# Edits to a 68-residue minibinder against ParM

The starting design was a helical minibinder directed at the chromosome segregation protein ParM, possibly a single domain of it.

Target sequence: MNKKNRLSKNQKDALFILALLESKNKTNPVAVTKVRSMVESTRAGVLDPSNFRKGIHMLASRGLIEVGRYKDLSLAMKLTSLGRHDAAKIYRERTGEQLDIKNTEDEQITIFDNKEGLHHDI

Starting design: MESAVEEFRDFLSEDDFEIFLAIIESNPELEEEAEEYAEVLRSIENPEEAREFARAVFSSFLASLLKQ

The predicted pose of the binder on its target:
């Protein structure tokens, strides 16, 4: 049961994966299906795509991530500044390391980076 | 040119590989294991077997962090 402050296991795992990518300075949006596949690979069974997507949309509704689309209409997501705080806590709990949030000027609040990933012209 | 773990790049998707690197860099014990597994991966001649091995290593590493 997910209360206002709680994150589901899927949501925590998604935020953690996004934090891992940011620890590698990869702040571009990431395909939602890709993150689901990564989480699914760690579980004994398959993840229901609808349940996972609902969790992602709830993260977005709380302002923790931004959701957009690639050129092929697939969903992509990235951390917001607010979501990065939650992700950093999860990152520290699981790795023992601090997530280096290095750029402050370019990452003010909800800066919309132009999509510079694989499909820049979405 | 970093390390033996680059052997995983050809058998994982770009996003999987970036996550794999992030896990290793954040966890020294897994970094050491990854280098050992890279030697095993390099010895696998069958590409399908190499891909399965690389994905299994990736999944195991990610699972260890997701389970806390």
């Amino acid at each position: 049961m997910n209360k206002k402050n709680r994150l589901s296991k899927n949501q925590k795992d998604a935020l953690f994966i996004l934090a891992l990518l940011e620890s590698k300075n990869k702040t571009n949006p990431v395909a939602v299906t890709k993150v689901r596949s990564m989480v699914e690979s760690t579980r004994a069974g398959v993840l229901d795509p609808s349940n996972f997507r609902k969790g992602i949309h709830m993260l977005a509704s709380r302002g923790l991530i931004e959701v957009g689309r690639y050129k092929d209409l697939s969903l992509a997501m990235k951390l917001t500044s607010l979501g990065r705080h939650d992700a950093a806590k999860i990152y520290r709990e699981r790795t023992g390391e601090q997530l280096d949030i290095k750029n402050t000027e370019d990452e003010q609040i909800t800066i919309f980076d132009n999509k510079e990933g694989l499909h820049h012209d979405i | 040119m970093e390390s033996a773990v680059e052997e995983f790049r050809d058998f994982l998707s770009e996003d999987d590989f970036e996550i794999f690197l992030a896990i290793i860099e954040s966890n020294p014990e897994l970094e050491e294991e990854a280098e050992e597994y890279a030697e095993v991966l390099r010895s696998i001649e069958n590409p399908e077997e190499a891909r399965e091995f690389a994905r299994a290593v990736f999944s195991s590493f990610l699972a260890s962090l997701l389970k806390q």

The binder sat on a largely helical surface, mainly through its second and fourth helices. Binder Ile19, Leu62, Leu65 and Leu66 covered a hydrophobic patch formed by target Phe16, Leu20, Leu21, Met38 and Thr42. Alongside it, binder Asp15, Asp16 and Glu25 formed salt bridges with target Lys26, Lys34 and Lys24, respectively.

All structures and changes in binding came from computation, not measurement. Each variant was made from, and compared with, the best design so far, termed the incumbent.

## 1. E25A and A63E

Binder Glu25 formed a salt bridge with target Lys24, and binder Ala63 rested against target Thr42. The variant underperformed in silico and was discarded. It could not be placed reliably on the target. Either the missing charge pair or a larger, charged residue beside Thr42 could have been responsible.

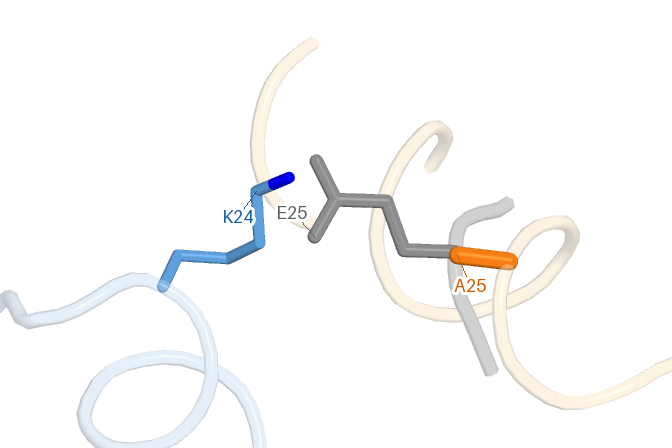
E25A beside target Lys24, with the old side chain in gray, the new one in orange and target residues in blue. In every panel, a dashed line is a polar contact in that particular model; only those that persist from model to model count as bonds in the text.

## 2. A63G

This edit removed the methyl group that binder Ala63 held against target Thr42. Predicted binding was improved, and the variant became the incumbent. Gly63 only grazed Thr42. Although glycine usually destabilizes helices, its small size may have let the fourth helix settle more comfortably on the target.

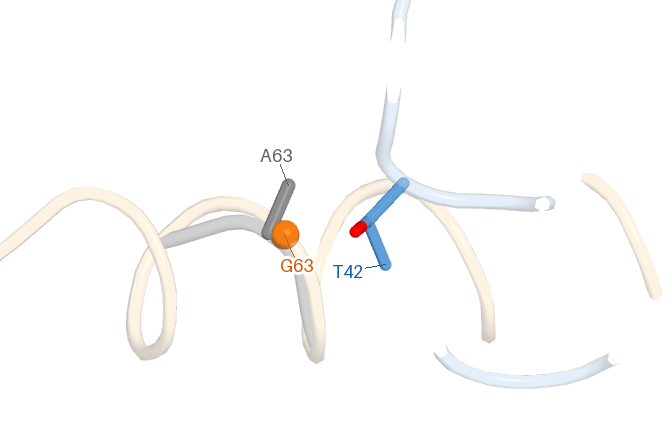
A63G beside target Thr42.

## 3. E18A and L62V

Binder Glu18 lay against target Lys26, and binder Leu62 against target Met38 and Thr42. Shortening both produced a large predicted loss, and the pair was dropped. No dependable binding mode emerged. Valine might have underfilled the hydrophobic patch, while alanine gave up an acid near a lysine; the effects were not separated.

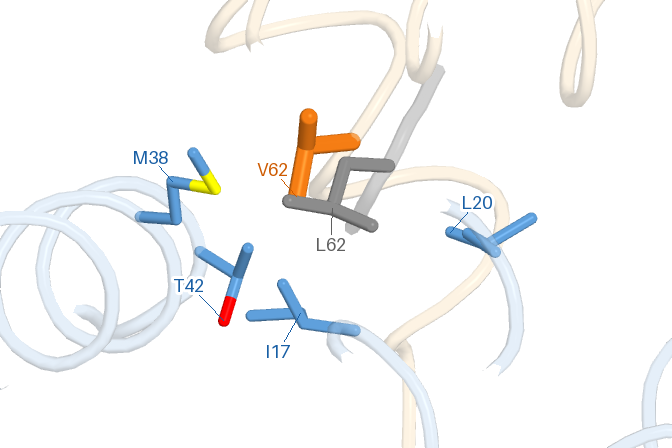
L62V among target Ile17, Leu20, Met38 and Thr42.

## 4. I19L and S26A

Binder Ile19 contacted target Leu20, Leu21 and Met38, while binder Ser26 met target Thr95 and Glu97. The variant was far inferior by the score and was not kept. Its position on the target was uncertain. Leucine branches farther from the backbone than isoleucine and may have fitted poorly, although neither edit was isolated.

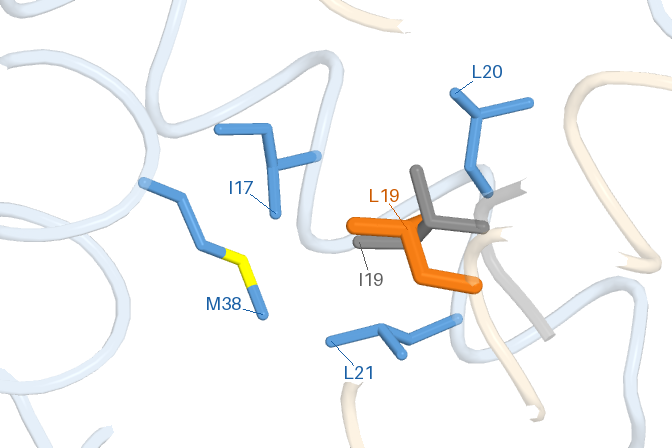
I19L among target Ile17, Leu20, Leu21 and Met38.

## 5. A22L

Binder Ala22 was tucked against target Leu20 and Lys24. Leucine was predicted to be strongly deleterious, so alanine stayed. The complex was no longer modelled with confidence, suggesting that the second helix approached the target too closely here to accommodate a bulky side chain.

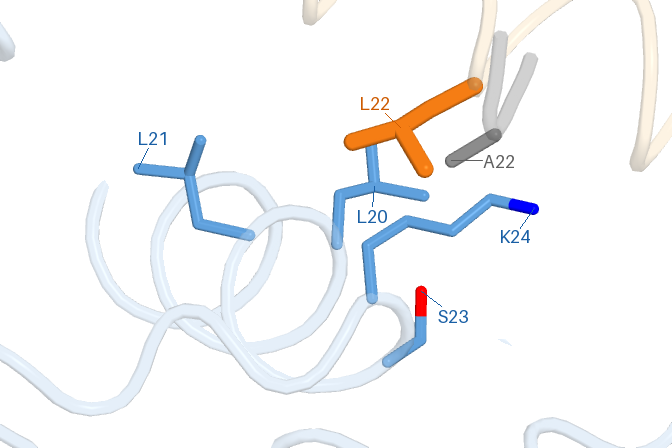
A22L near target Leu20, Leu21, Ser23 and Lys24.

## 6. E25M

Methionine replaced binder Glu25, the salt-bridge partner of target Lys24. Predicted binding was reduced, and the incumbent stood. No reliable placement was found. Methionine offered length without charge, so this result, consistent with variant 1, suggested that the carboxylate mattered.

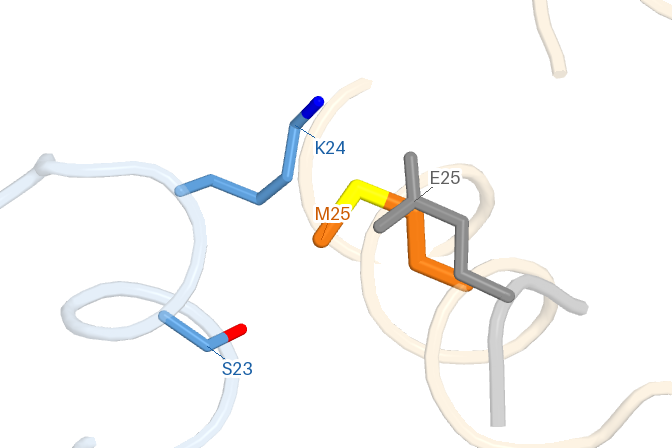
E25M near target Ser23 and Lys24.

## 7. D15Q

In the incumbent, binder Asp15 made only glancing contact with target Leu21, Val30, Lys34 and Met38. The variant outperformed it in silico and took its place. Gln15 brushed Leu21, Val30 and Lys34, so contacts did not explain the gain. A neutral, helix-favoring residue may have better suited this partly hydrophobic rim.

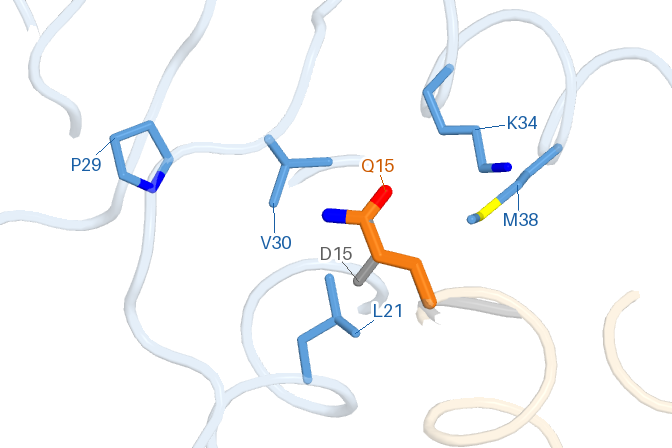
D15Q near target Leu21, Pro29, Val30, Lys34 and Met38.

## 8. Q15E and I23V

Binder Gln15 skimmed target Leu21, Val30 and Lys34, and binder Ile23 leaned on target Leu20. Together the edits gave a predicted loss and were set aside. Glu15 lay against Lys34 without a salt bridge, and Val23 still reached Leu20, but binder Leu62 lost contact with target Ile17. Restored negative charge or looser packing could have been the cost.

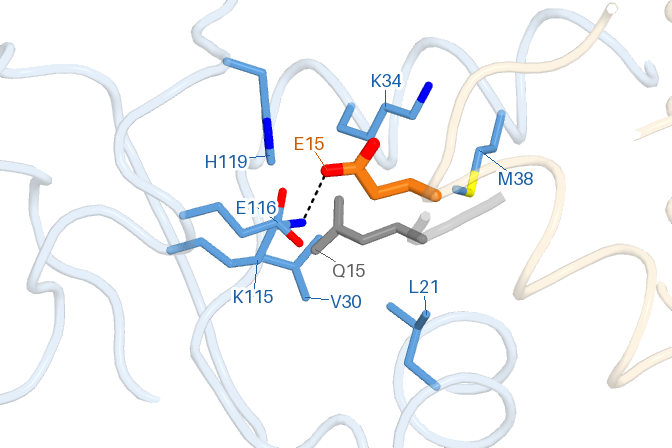
Q15E with target Leu21, Val30, Lys34, Met38, Lys115, Glu116 and His119.

## 9. Q15A, D16I and L65E

Binder Gln15 lightly met target Leu21, Val30 and Lys34, binder Asp16 formed a salt bridge with that lysine, and binder Leu65 covered target Phe16. The combination underperformed badly in silico and was rejected. The binder's placement became unreliable. Removing a charge pair and putting an acid against an aromatic ring were both plausible causes.

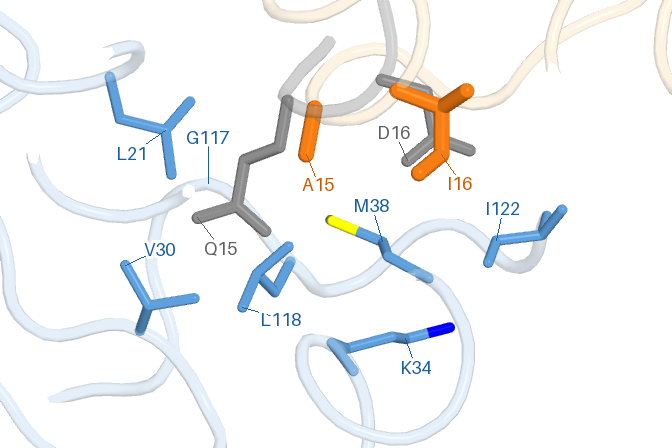
Q15A and D16I with target Leu21, Val30, Lys34, Met38, Gly117, Leu118 and Ile122.

## 10. E18Q and G63F

Binder Glu18 rested on target Lys26, and binder Gly63 was in faint contact with target Thr42. Predicted binding was sharply reduced, and neither edit was retained. No convincing complex was obtained. Crowding by phenylalanine would fit the earlier results at position 63, but loss of the Glu18 charge, as in variant 3, could also have contributed.

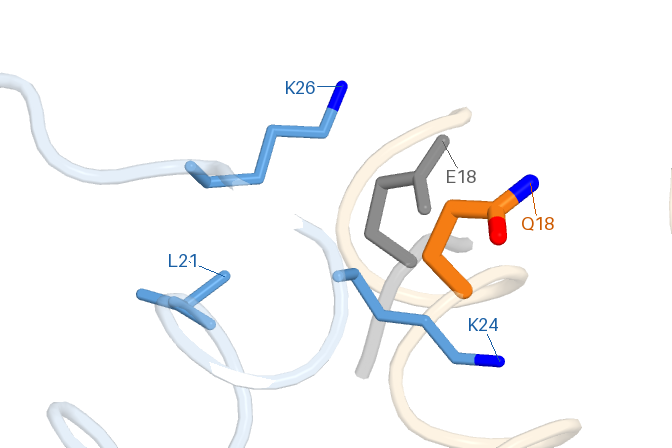
E18Q near target Leu21, Lys24 and Lys26.

## 11. L66M

Binder Leu66 contacted target Asp13, Phe16 and Thr42, with a backbone hydrogen bond to target Lys9. Methionine was predicted to be beneficial and was carried forward. Met66 preserved these interactions and also reached target Ile17, which binder Leu62 ceased to touch. The longer, flexible side chain probably followed the hydrophobic surface more closely.

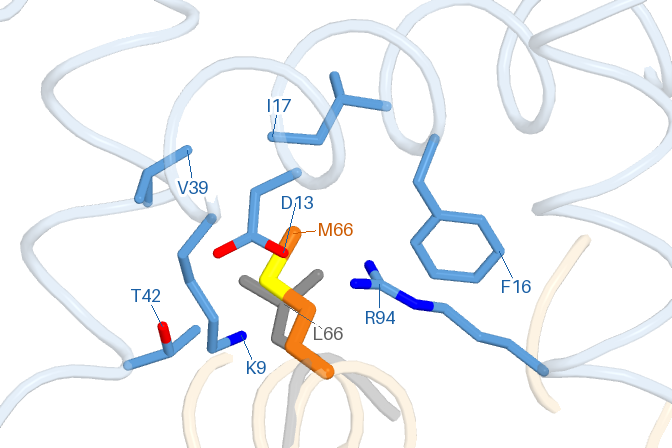
L66M among target Lys9, Asp13, Phe16, Ile17, Val39, Thr42 and Arg94.

## 12. L21V

Binder Leu21 lay along target Lys24. The valine variant was inferior by the score, leaving the incumbent in place. Val21 still met Lys24, so the contacts offered no explanation. Valine's weaker helix preference may have imposed a cost in this background.

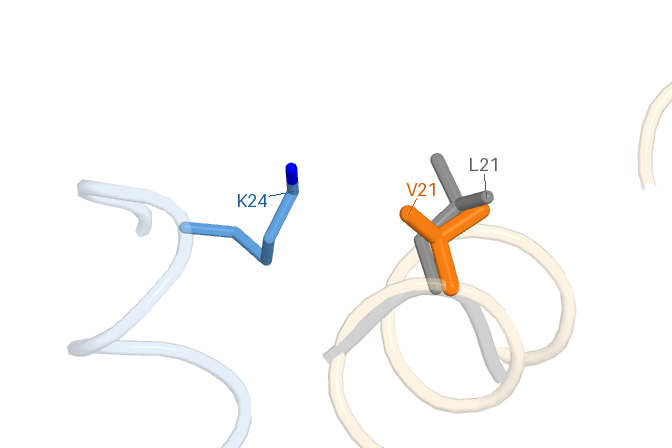
L21V beside target Lys24.

## 13. I19L and I23V

Binder Ile19 sat against target Leu20, Leu21 and Met38, and binder Ile23 also contacted Leu20. A large predicted loss followed, and both edits were dropped. The binding mode was poorly defined. I23V had not disrupted placement in variant 8, whereas both variants containing I19L lacked a reliable one, pointing tentatively to the leucine.

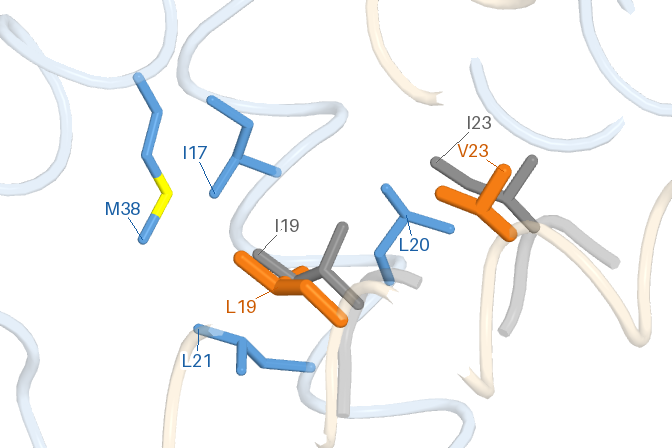
I19L and I23V near target Ile17, Leu20, Leu21 and Met38.

## 14. I19V and N27S

Binder Ile19 contacted target Leu20, Leu21 and Met38, while binder Asn27, in a loop, had no persistent target contact. This variant was superior by the score and became the incumbent. Val19 kept the same partners, and Ser27 remained unengaged. Binder Glu25 gained packing against target Lys24 and binder Phe58 against target Met38, while binder Ser59 lost its hydrogen bond to target Ser41. A smaller residue that retained isoleucine's β-branching may have let the helices reseat, though N27S could have contributed.

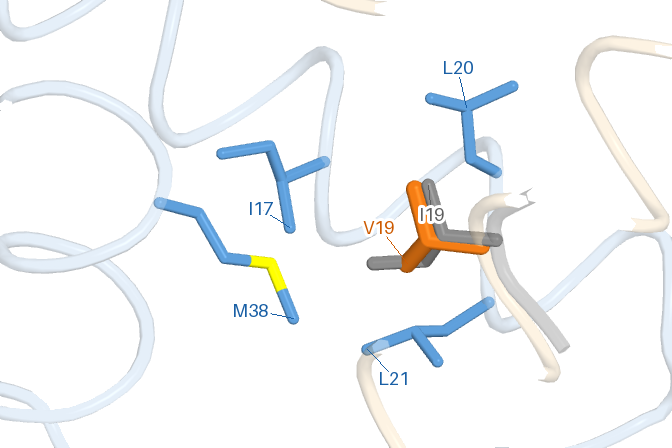
I19V among target Ile17, Leu20, Leu21 and Met38.

## 15. S13D, S26A and R55K

Binder Ser13 hydrogen-bonded to target Lys34, binder Ser26 rested on target Thr95, and binder Arg55 made no steady target contact. The three edits yielded a predicted gain and were adopted together. Binder Asp13 formed a salt bridge with Lys34, Ala26 stayed against Thr95, and Lys55 remained out of contact. The added charge pair was a plausible but unisolated cause. Tolerance of S26A here cast further suspicion on I19L in variant 4.

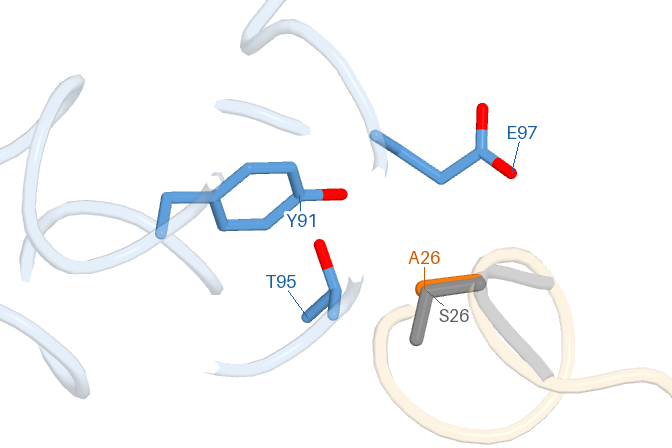
S26A near target Tyr91, Thr95 and Glu97.

## 16. D10N

Binder Asp10 occupied a loop with no lasting contact with the target. The edit was predicted to be neutral and was not adopted. Asn10 was equally unengaged, although binder Met66 gained contact with target Arg94. Charge at this position, away from the interface, appeared to matter little.

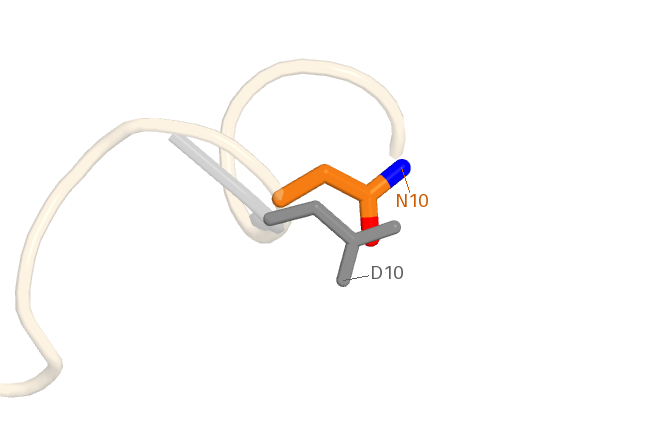
D10N, with no target residue close enough to be drawn.

## 17. Q68R

The binder's terminal Gln68 grazed target Lys9 and Arg94. Predicted binding was essentially unchanged, so the incumbent remained. Arg68 lay against Arg94 and hydrogen-bonded to its backbone. Mobility at the chain end, or repulsion between like charges, may have offset these interactions.

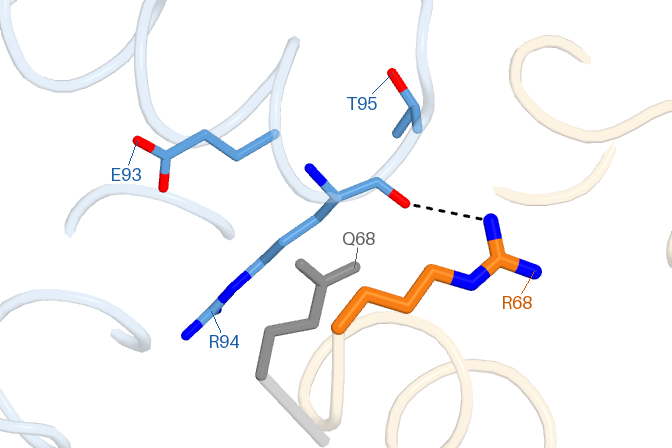
Q68R near target Glu93, Arg94 and Thr95.

## 18. L21V, Y37G and Q68R

Binder Leu21 contacted target Lys24, binder Tyr37 in the third helix had no steady target partner, and binder Gln68 brushed target Lys9 and Arg94. The variant was comparable by the score and was not taken forward. Val21 kept its contact, Gly37 made none, and Arg68 engaged Arg94 as before. Binder Ser59 regained its hydrogen bond to target Ser41. That might have offset the cost seen with L21V alone, but the background had also changed.

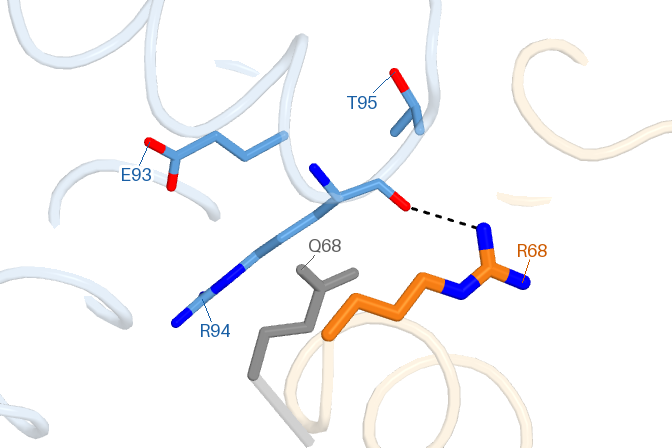
Q68R, as modelled in this variant, near target Glu93, Arg94 and Thr95.

## The final design and what the target favored

Variant 15 was the best design overall, carrying S13D, D15Q, I19V, S26A, N27S, R55K, A63G and L66M. It was far superior to the starting design by the score, and its interface was predicted with confidence.

Final design: MESAVEEFRDFLDEQDFEVFLAIIEASPELEEEAEEYAEVLRSIENPEEAREFAKAVFSSFLGSLMKQ

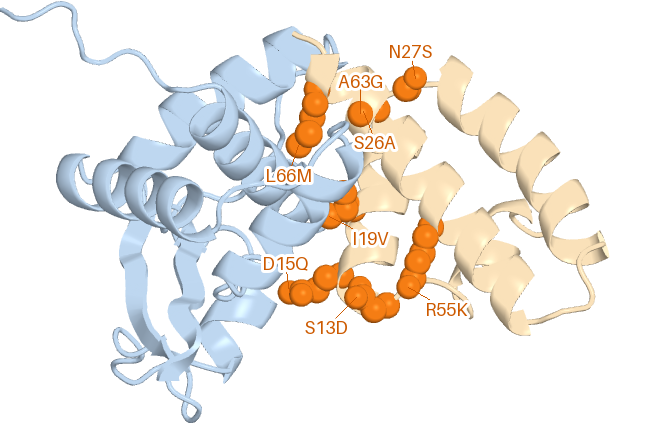
The final complex, with the target in pale blue, the binder in pale orange and side chains that differ from the start as orange spheres.

The predictions favored closely fitted hydrophobic residues at the center. Binder position 19 suited a β-branched side chain against target Leu20, Leu21 and Met38, and position 66 suited flexible methionine against target Phe16, Ile17 and Thr42. Binder Ile23, Phe58, Leu62 and Leu65 completed this surface, although none was edited alone. Small residues were preferred at close approaches: alanine at binder position 22 and glycine at 63.

Around this core, the predictions favored acids facing the target's lysines: binder Asp13 and Asp16 at Lys34, Glu25 at Lys24 and, less certainly, Glu18 at Lys26. Binder position 15 was an exception, faring better with neutral glutamine.

The modelled outcomes argued against bulk at binder position 22 and against removing the charge at 25. Evidence from combined edits also cautioned against leucine at 19, large residues at 63, and shortening or charging the leucines at 62 and 65. Extra contacts at the binder's C-terminus brought no predicted benefit.